A glutamate sits on a strand of the thiamine biosynthesis protein ThiS from Chloroflexota, a negative charge among valines, glycines and a phenylalanine. That surface is the target site, and the binder is a nanobody (VHH).

Target sequence: MIRLVVNGKDIEMNEGTSVNDLIESYNLDTKFIAVGYNGDVIKKEDYQSTLLQDSDFVELVKPVGGG

Starting nanobody: QVQLVESGGGLVQAGDSLRLSCAASGRTDSILTMAWFRQAPGKEREFVAAIDWYGGSTYYADSVRGRFTISKDNAKNTVNLRMNSLKSEDTAIYYCAALALLYDDSGNPYGPKYYWGQGTQVTVSS

Residues are numbered sequentially along each chain, with no antibody numbering scheme, which makes the target's glutamate Glu59. Each trial applies a mutation to the current lead, the best design so far. Structures and outcomes alike are computed, so every verdict rests on a predicted interface and none on an experiment.

## Trial 1: Y114Q

With Y114Q, predicted binding goes down. In the binder's CDR3, Tyr114 lies against the target's Gly36, Gly39, Asp40 and Val41 and hydrogen-bonds to Glu59. Glutamine can form hydrogen bonds too, but this variant has no reliably modelled pose. Glycines leave the target's backbone exposed, and a flat ring probably covers it better than a flexible chain does.

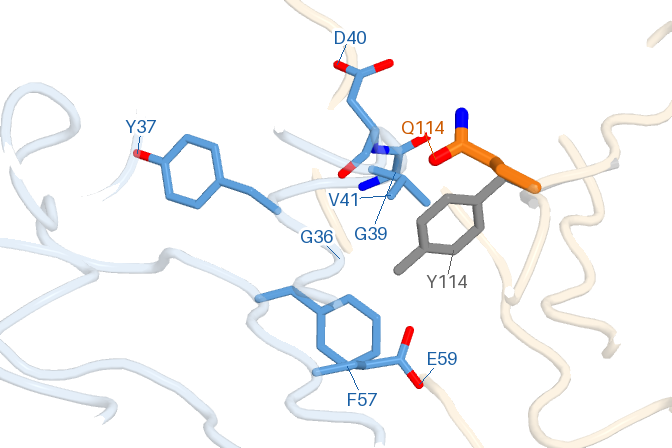
Y114Q laid onto the earlier design's pose, with the old side chain in gray, the new one in orange, and target residues including Gly36, Gly39 and Glu59 in blue. Throughout, dashed lines are the polar contacts of just the one model drawn; a bond that most other predictions lack is treated as absent in the text.

## Trial 2: Y114W

The binder is changed by Y114W, and the predicted result is weaker binding. Tryptophan keeps an aromatic face, yet the complex cannot be placed with confidence. The larger ring system may fit poorly between the target's Gly36 and Val41, and it has no hydroxyl to offer Glu59.

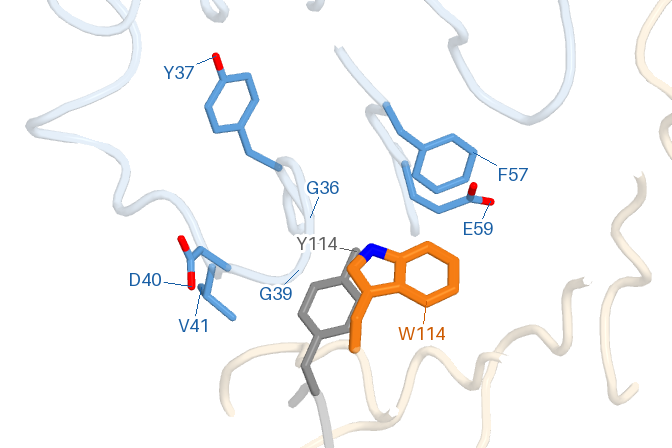
Y114W beside the target's Gly36, Val41 and Glu59.

## Trial 3: L99E

Once L99E is introduced, binding is expected to decrease relative to the current lead. Leu99, in CDR3, rests against the target's Glu59, whereas the variant finds no dependable pose. Repulsion between neighbouring carboxylates is a plausible cause, along with the loss of leucine's nonpolar surface.

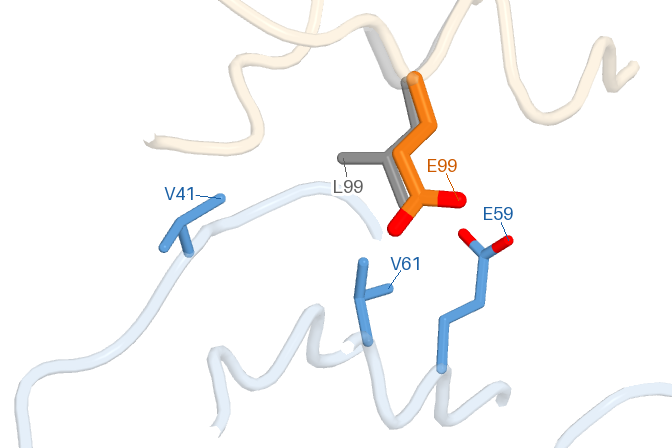
L99E overlaid on the earlier pose, with the target's Val41, Glu59 and Val61.

## Trial 4: T33R

The T33R mutant is classed as affinity-reducing in the prediction. Thr33, in CDR1, touches the target's Glu59 and hydrogen-bonds to it. Arginine could in principle form a salt bridge there, but no clear binding mode emerges. It may simply be too long for a space that suits threonine.

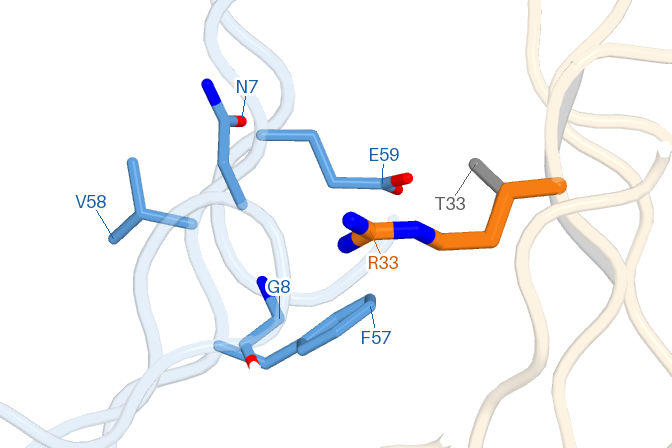
T33R overlaid on the earlier pose, near the target's Phe57, Val58 and Glu59.

## Trial 5: L99P

Predicted binding drops with L99P. The variant's pose is too uncertain to show what replaces the contact between Leu99 and the target's Glu59. Proline has less reach and restricts the backbone, so it may disturb CDR3. Like glutamate, it also removes leucine's hydrophobic bulk. The starting design remains the current lead.

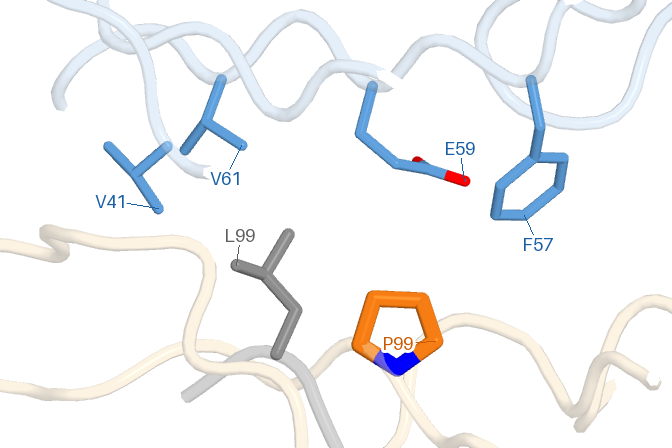
L99P with the target's Val41, Phe57, Glu59 and Val61.

## Trial 6: P112I

The binder takes on P112I, and enhanced binding is predicted to follow. Pro112, in CDR3, touches only Ala34 on the target. Isoleucine keeps that contact and extends to Val35, Val41 and Val61. A branched hydrocarbon suits these nonpolar neighbours, and fuller coverage of the patch probably explains the gain. P112I is carried forward.

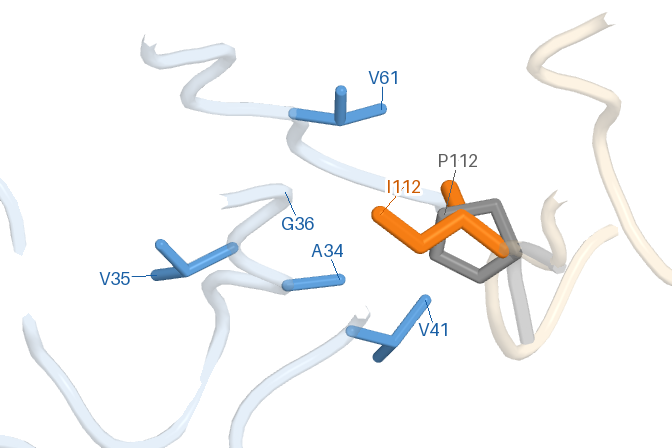
P112I among the target's Ala34, Val35, Val41 and Val61.

## Trial 7: Y114T

With Y114T in place, binding is expected to fall far below that of the current lead. In this lead, Tyr114 covers the target's Gly36, Gly39, Asp40 and Val41, though without a modelled hydrogen bond to Glu59. The much smaller threonine gives no trustworthy pose, which suggests that the ring's packing matters in its own right.

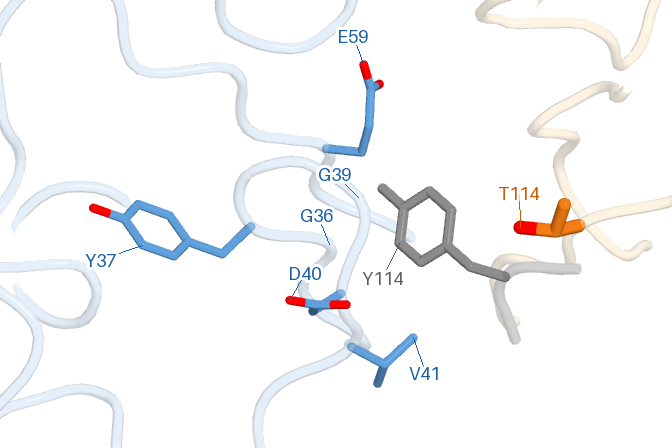
Y114T facing the target's Gly36, Gly39, Asp40 and Val41.

## Trial 8: Y114I

Y114I is predicted to be strongly affinity-reducing. Where tyrosine lies along the target's Gly36 and the Gly39 to Val41 loop, isoleucine leaves the docking unresolved. Hydrophobicity alone seems insufficient here, perhaps because a branched side chain cannot lie flat as a ring does.

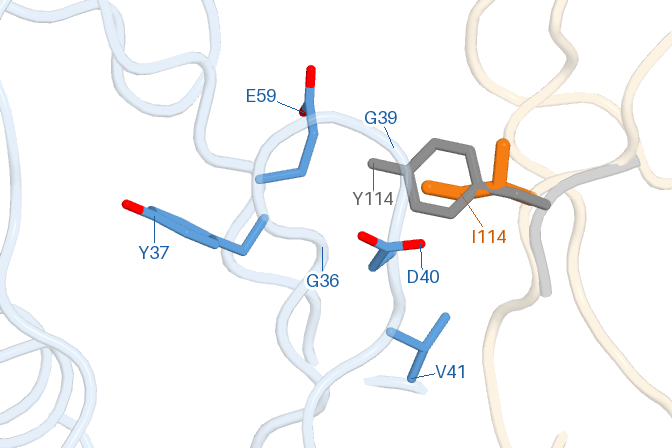
Y114I overlaid on the earlier pose, with the target's Gly36, Gly39 and Val41.

## Trial 9: A50V

With A50V, predicted binding goes up sharply. Ala50, in CDR2, already touches the target's Phe57, and valine brings more nonpolar surface to the same ring. Elsewhere, the binder's Tyr59 gains contacts with the target's Val5 and Asp10, including a hydrogen bond to the latter. The benefit may therefore combine snugger local packing with better seating of CDR2. A50V joins P112I in the current lead.

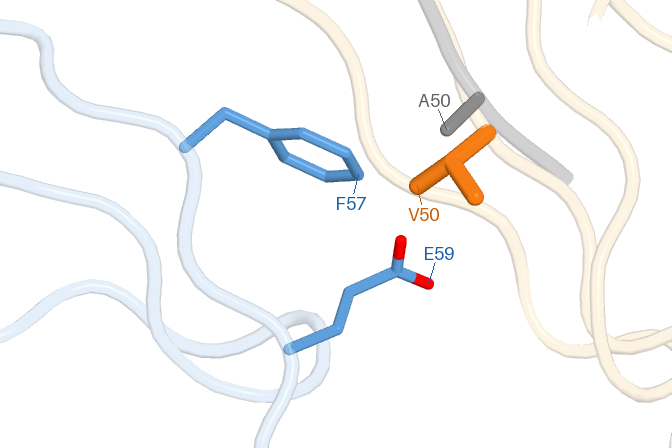
A50V next to the target's Phe57 and Glu59.

## Trial 10: Y114Q

Y114Q is applied to the new lead, and a severe impairment of binding is predicted. Tyr114 here has both its usual packing and its hydrogen bond to the target's Glu59, while glutamine again yields no convincing complex. The gains at positions 50 and 112 apparently cannot make up for losing it.

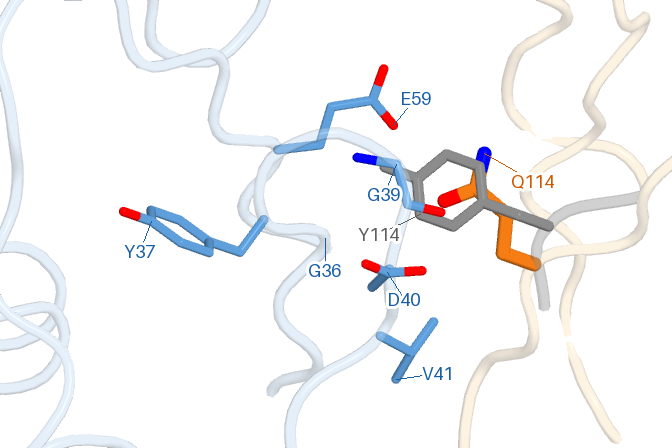
Y114Q with the target's Gly36, Asp40, Val41 and Glu59.

## Trial 11: Y59D

Once Y59D is made, binding is expected to decrease greatly. The binder's Tyr59, in CDR2, contacts the target's Val5, Gly8 and Asp10 and hydrogen-bonds to Asp10. Aspartate still touches Val5 and Gly8 and forms hydrogen bonds to the backbone of Lys9 and Asp10. However, it also brings a negative charge close to Asp10, and that repulsion probably outweighs the new bonds.

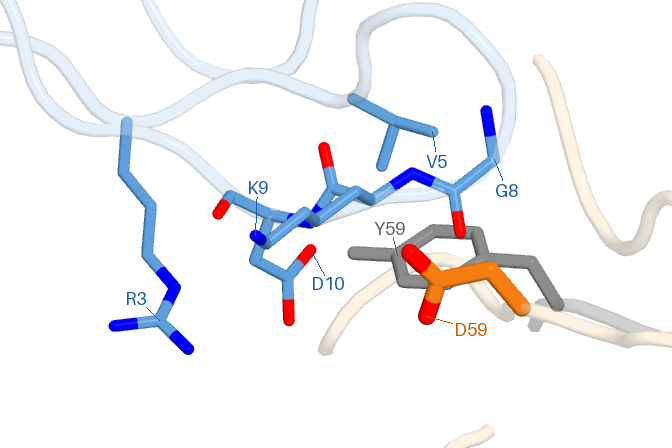
Y59D near the target's Val5, Gly8, Lys9 and Asp10.

## Trial 12: Y114F

The prediction classes Y114F as strongly affinity-reducing. Phenylalanine preserves the ring's contacts and even adds one with the target's Phe57. Without the hydroxyl, though, the hydrogen bond to the target's Glu59 disappears, and the binder's Thr33 loses its own bond to that residue. So large an effect from one oxygen suggests that Glu59 needs polar partners when the binder covers it.

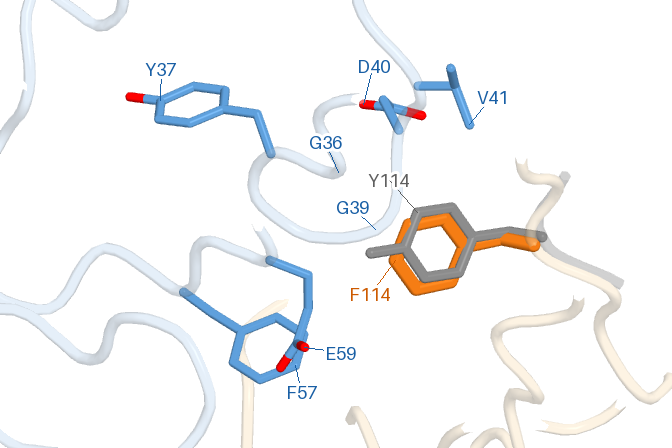
Y114F beside the target's Gly36, Val41, Phe57 and Glu59.

## Trial 13: I112V

Predicted binding stays about the same with I112V. The shorter side chain gives up the target's Val35 but still meets Ala34, Val41 and Val61. A smaller branched residue seems to cover enough of this patch. With no clear gain, the current lead keeps Ile112.

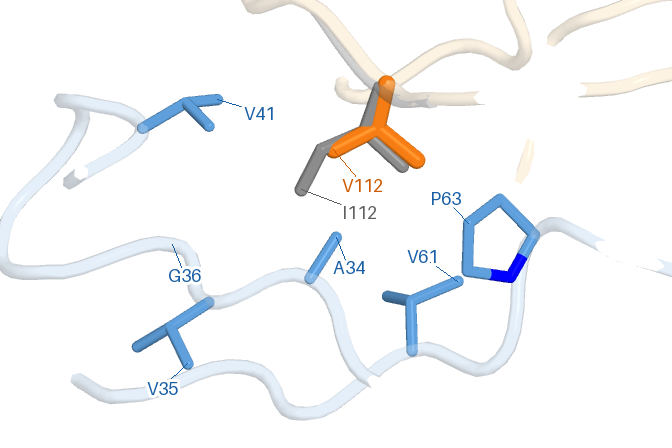
I112V among the target's Ala34, Val35, Val41 and Val61.

## Trial 14: Y110F

The binder is changed by Y110F, with essentially no net effect on predicted binding. Either ring at this CDR3 position only grazes the target's Pro63, so the hydroxyl appears to contribute little. Compare position 114, where the same substitution removes a hydrogen bond to the target. Tyr110 stays.

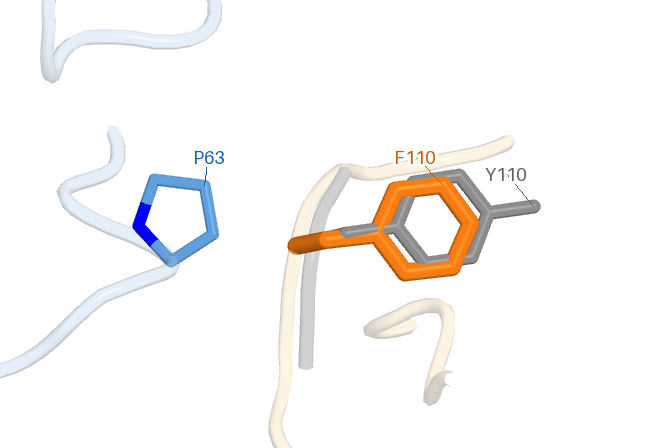
Y110F near the target's Pro63.

## Trial 15: N108Q

For the N108Q variant, binding is expected to stay roughly level with the current lead. Neither asparagine nor glutamine at this CDR3 position makes a persistent contact with the target, so the longer amide presumably has nothing to engage. The mutation is not kept.

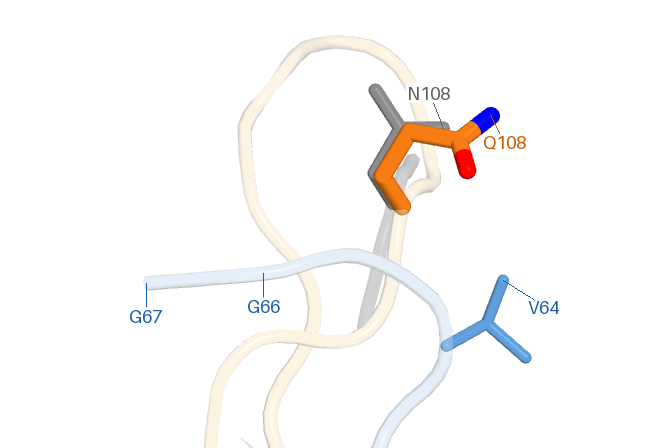
N108Q with the target's Val64, Gly66 and Gly67.

## Trial 16: Y59N

Y59N is computed to be affinity-enhancing. Asparagine keeps the contacts with the target's Val5 and Gly8 and the hydrogen bond to Asp10, and adds a bond to the Gly8 backbone. In the binder's framework, Phe47 now reaches Val5, and Arg65 regains the salt bridge to Asp10 that it had at the start. Asparagine is close to aspartate in size, so their opposite outcomes point to charge as the deciding difference. Y59N enters the current lead.

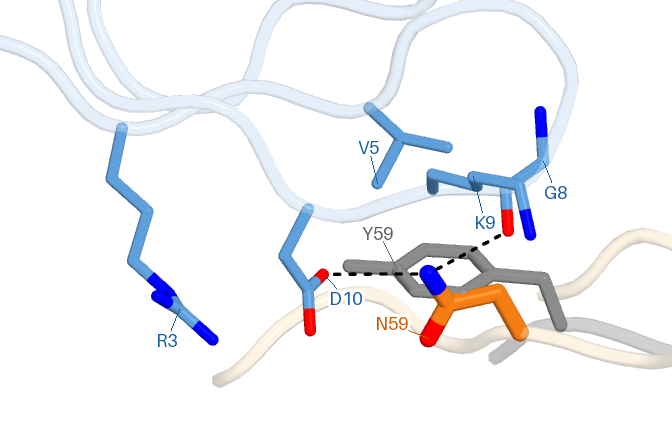
Y59N beside the target's Val5, Gly8 and Asp10.

## Trial 17: Y114T

Predicted binding falls steeply when Y114T is made in this lead. Threonine hydrogen-bonds to the backbone of the target's Gly39, but tyrosine's packing and its bond to Glu59 are gone. The nanobody shifts on the target, its Thr33 loses the bond to Glu59, and its Phe37 parts from Gly39. Tyr114 thus appears to help position other parts of the interface.

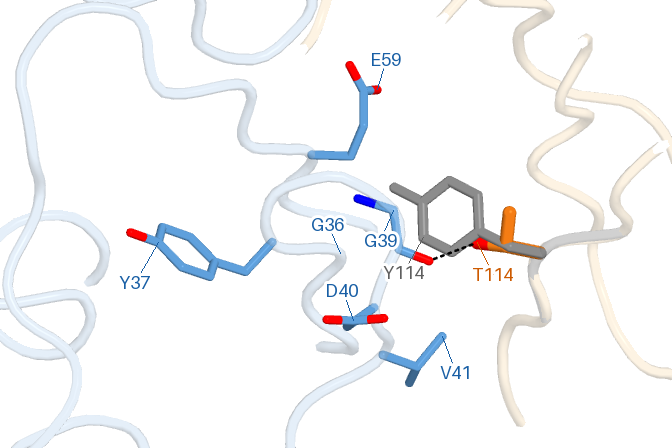
Y114T with the target's Gly39, Asp40, Val41 and Glu59.

## Trial 18: Y114R

The binder receives Y114R, and much weaker binding is predicted to follow. Arginine forms a salt bridge with the target's Glu59, touches Gly39 and bonds to its backbone. Yet it gives up tyrosine's contacts with Gly36, Asp40 and Val41, while the binder's Phe47 and Ile112 lose the target's Val5 and Val35, respectively. A complementary charge seems a poor trade for that packing.

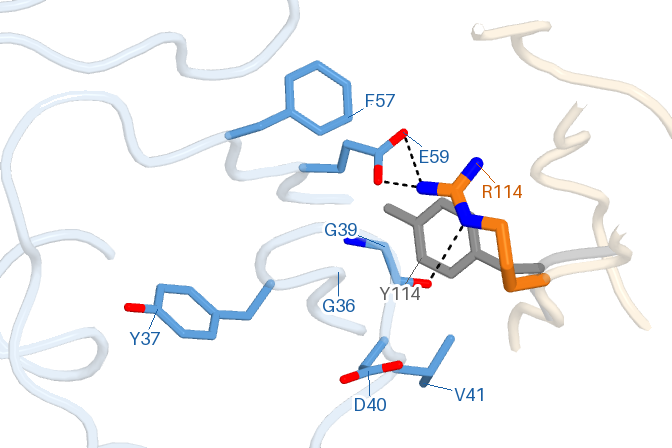
Y114R facing the target's Gly36, Gly39, Val41 and Glu59.

## Trial 19: I112V

When I112V is tried with Asn59 present, binding is expected to remain about level with the current lead. Valine now loses the target's Ala34 as well as Val35, but holds Val41 and Val61. These may be the contacts that count, since isoleucine also makes them and the original proline does not. Ile112 is retained.

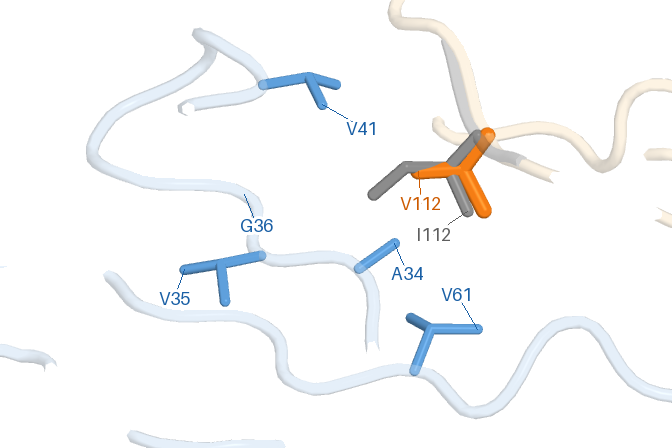
I112V with the target's Ala34, Val35, Val41 and Val61.

## What the target asks of a binder

The best design overall carries A50V, Y59N and P112I. Its interface is modelled with confidence, and its predicted binding is far better than that of the starting nanobody.

Final sequence: QVQLVESGGGLVQAGDSLRLSCAASGRTDSILTMAWFRQAPGKEREFVAVIDWYGGSTNYADSVRGRFTISKDNAKNTVNLRMNSLKSEDTAIYYCAALALLYDDSGNPYGIKYYWGQGTQVTVSS

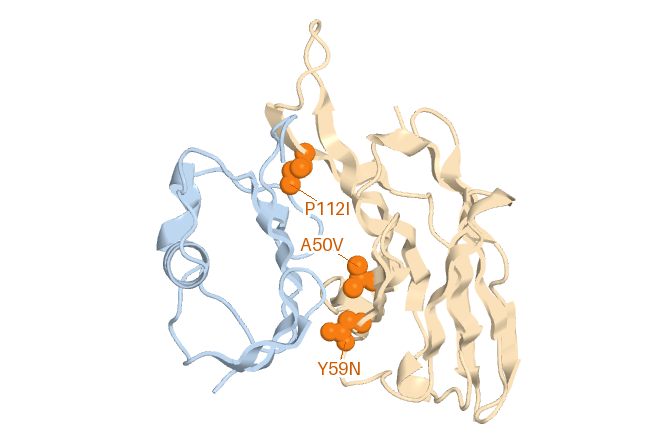
The whole final complex, with the target in pale blue, the binder in pale orange, and the side chains changed by A50V, Y59N and P112I as orange spheres.

Above all, the predictions favor tyrosine at binder position 114, with its ring over the target's Gly36 and Gly39 to Val41 loop and its hydroxyl on Glu59. Every replacement tried, whether aromatic, aliphatic, polar or charged, lowers predicted binding. Around the same glutamate, they favor the binder's Thr33 over arginine, and its Leu99 over glutamate or proline.

On the target's nonpolar patches, the predictions favor branched hydrophobic residues: valine at binder position 50 against Phe57, and isoleucine or valine at 112 against Val41 and Val61. At binder position 59 they favor a compact, neutral amide that can hydrogen-bond to the target's Gly8 and Asp10. Positions 108 and 110 tolerate the conservative mutations tried. The changes to avoid, by these predictions, are placing a negative charge at binder position 59 or 99, beside the target's acidic residues, and giving up either the ring or the hydroxyl of Tyr114.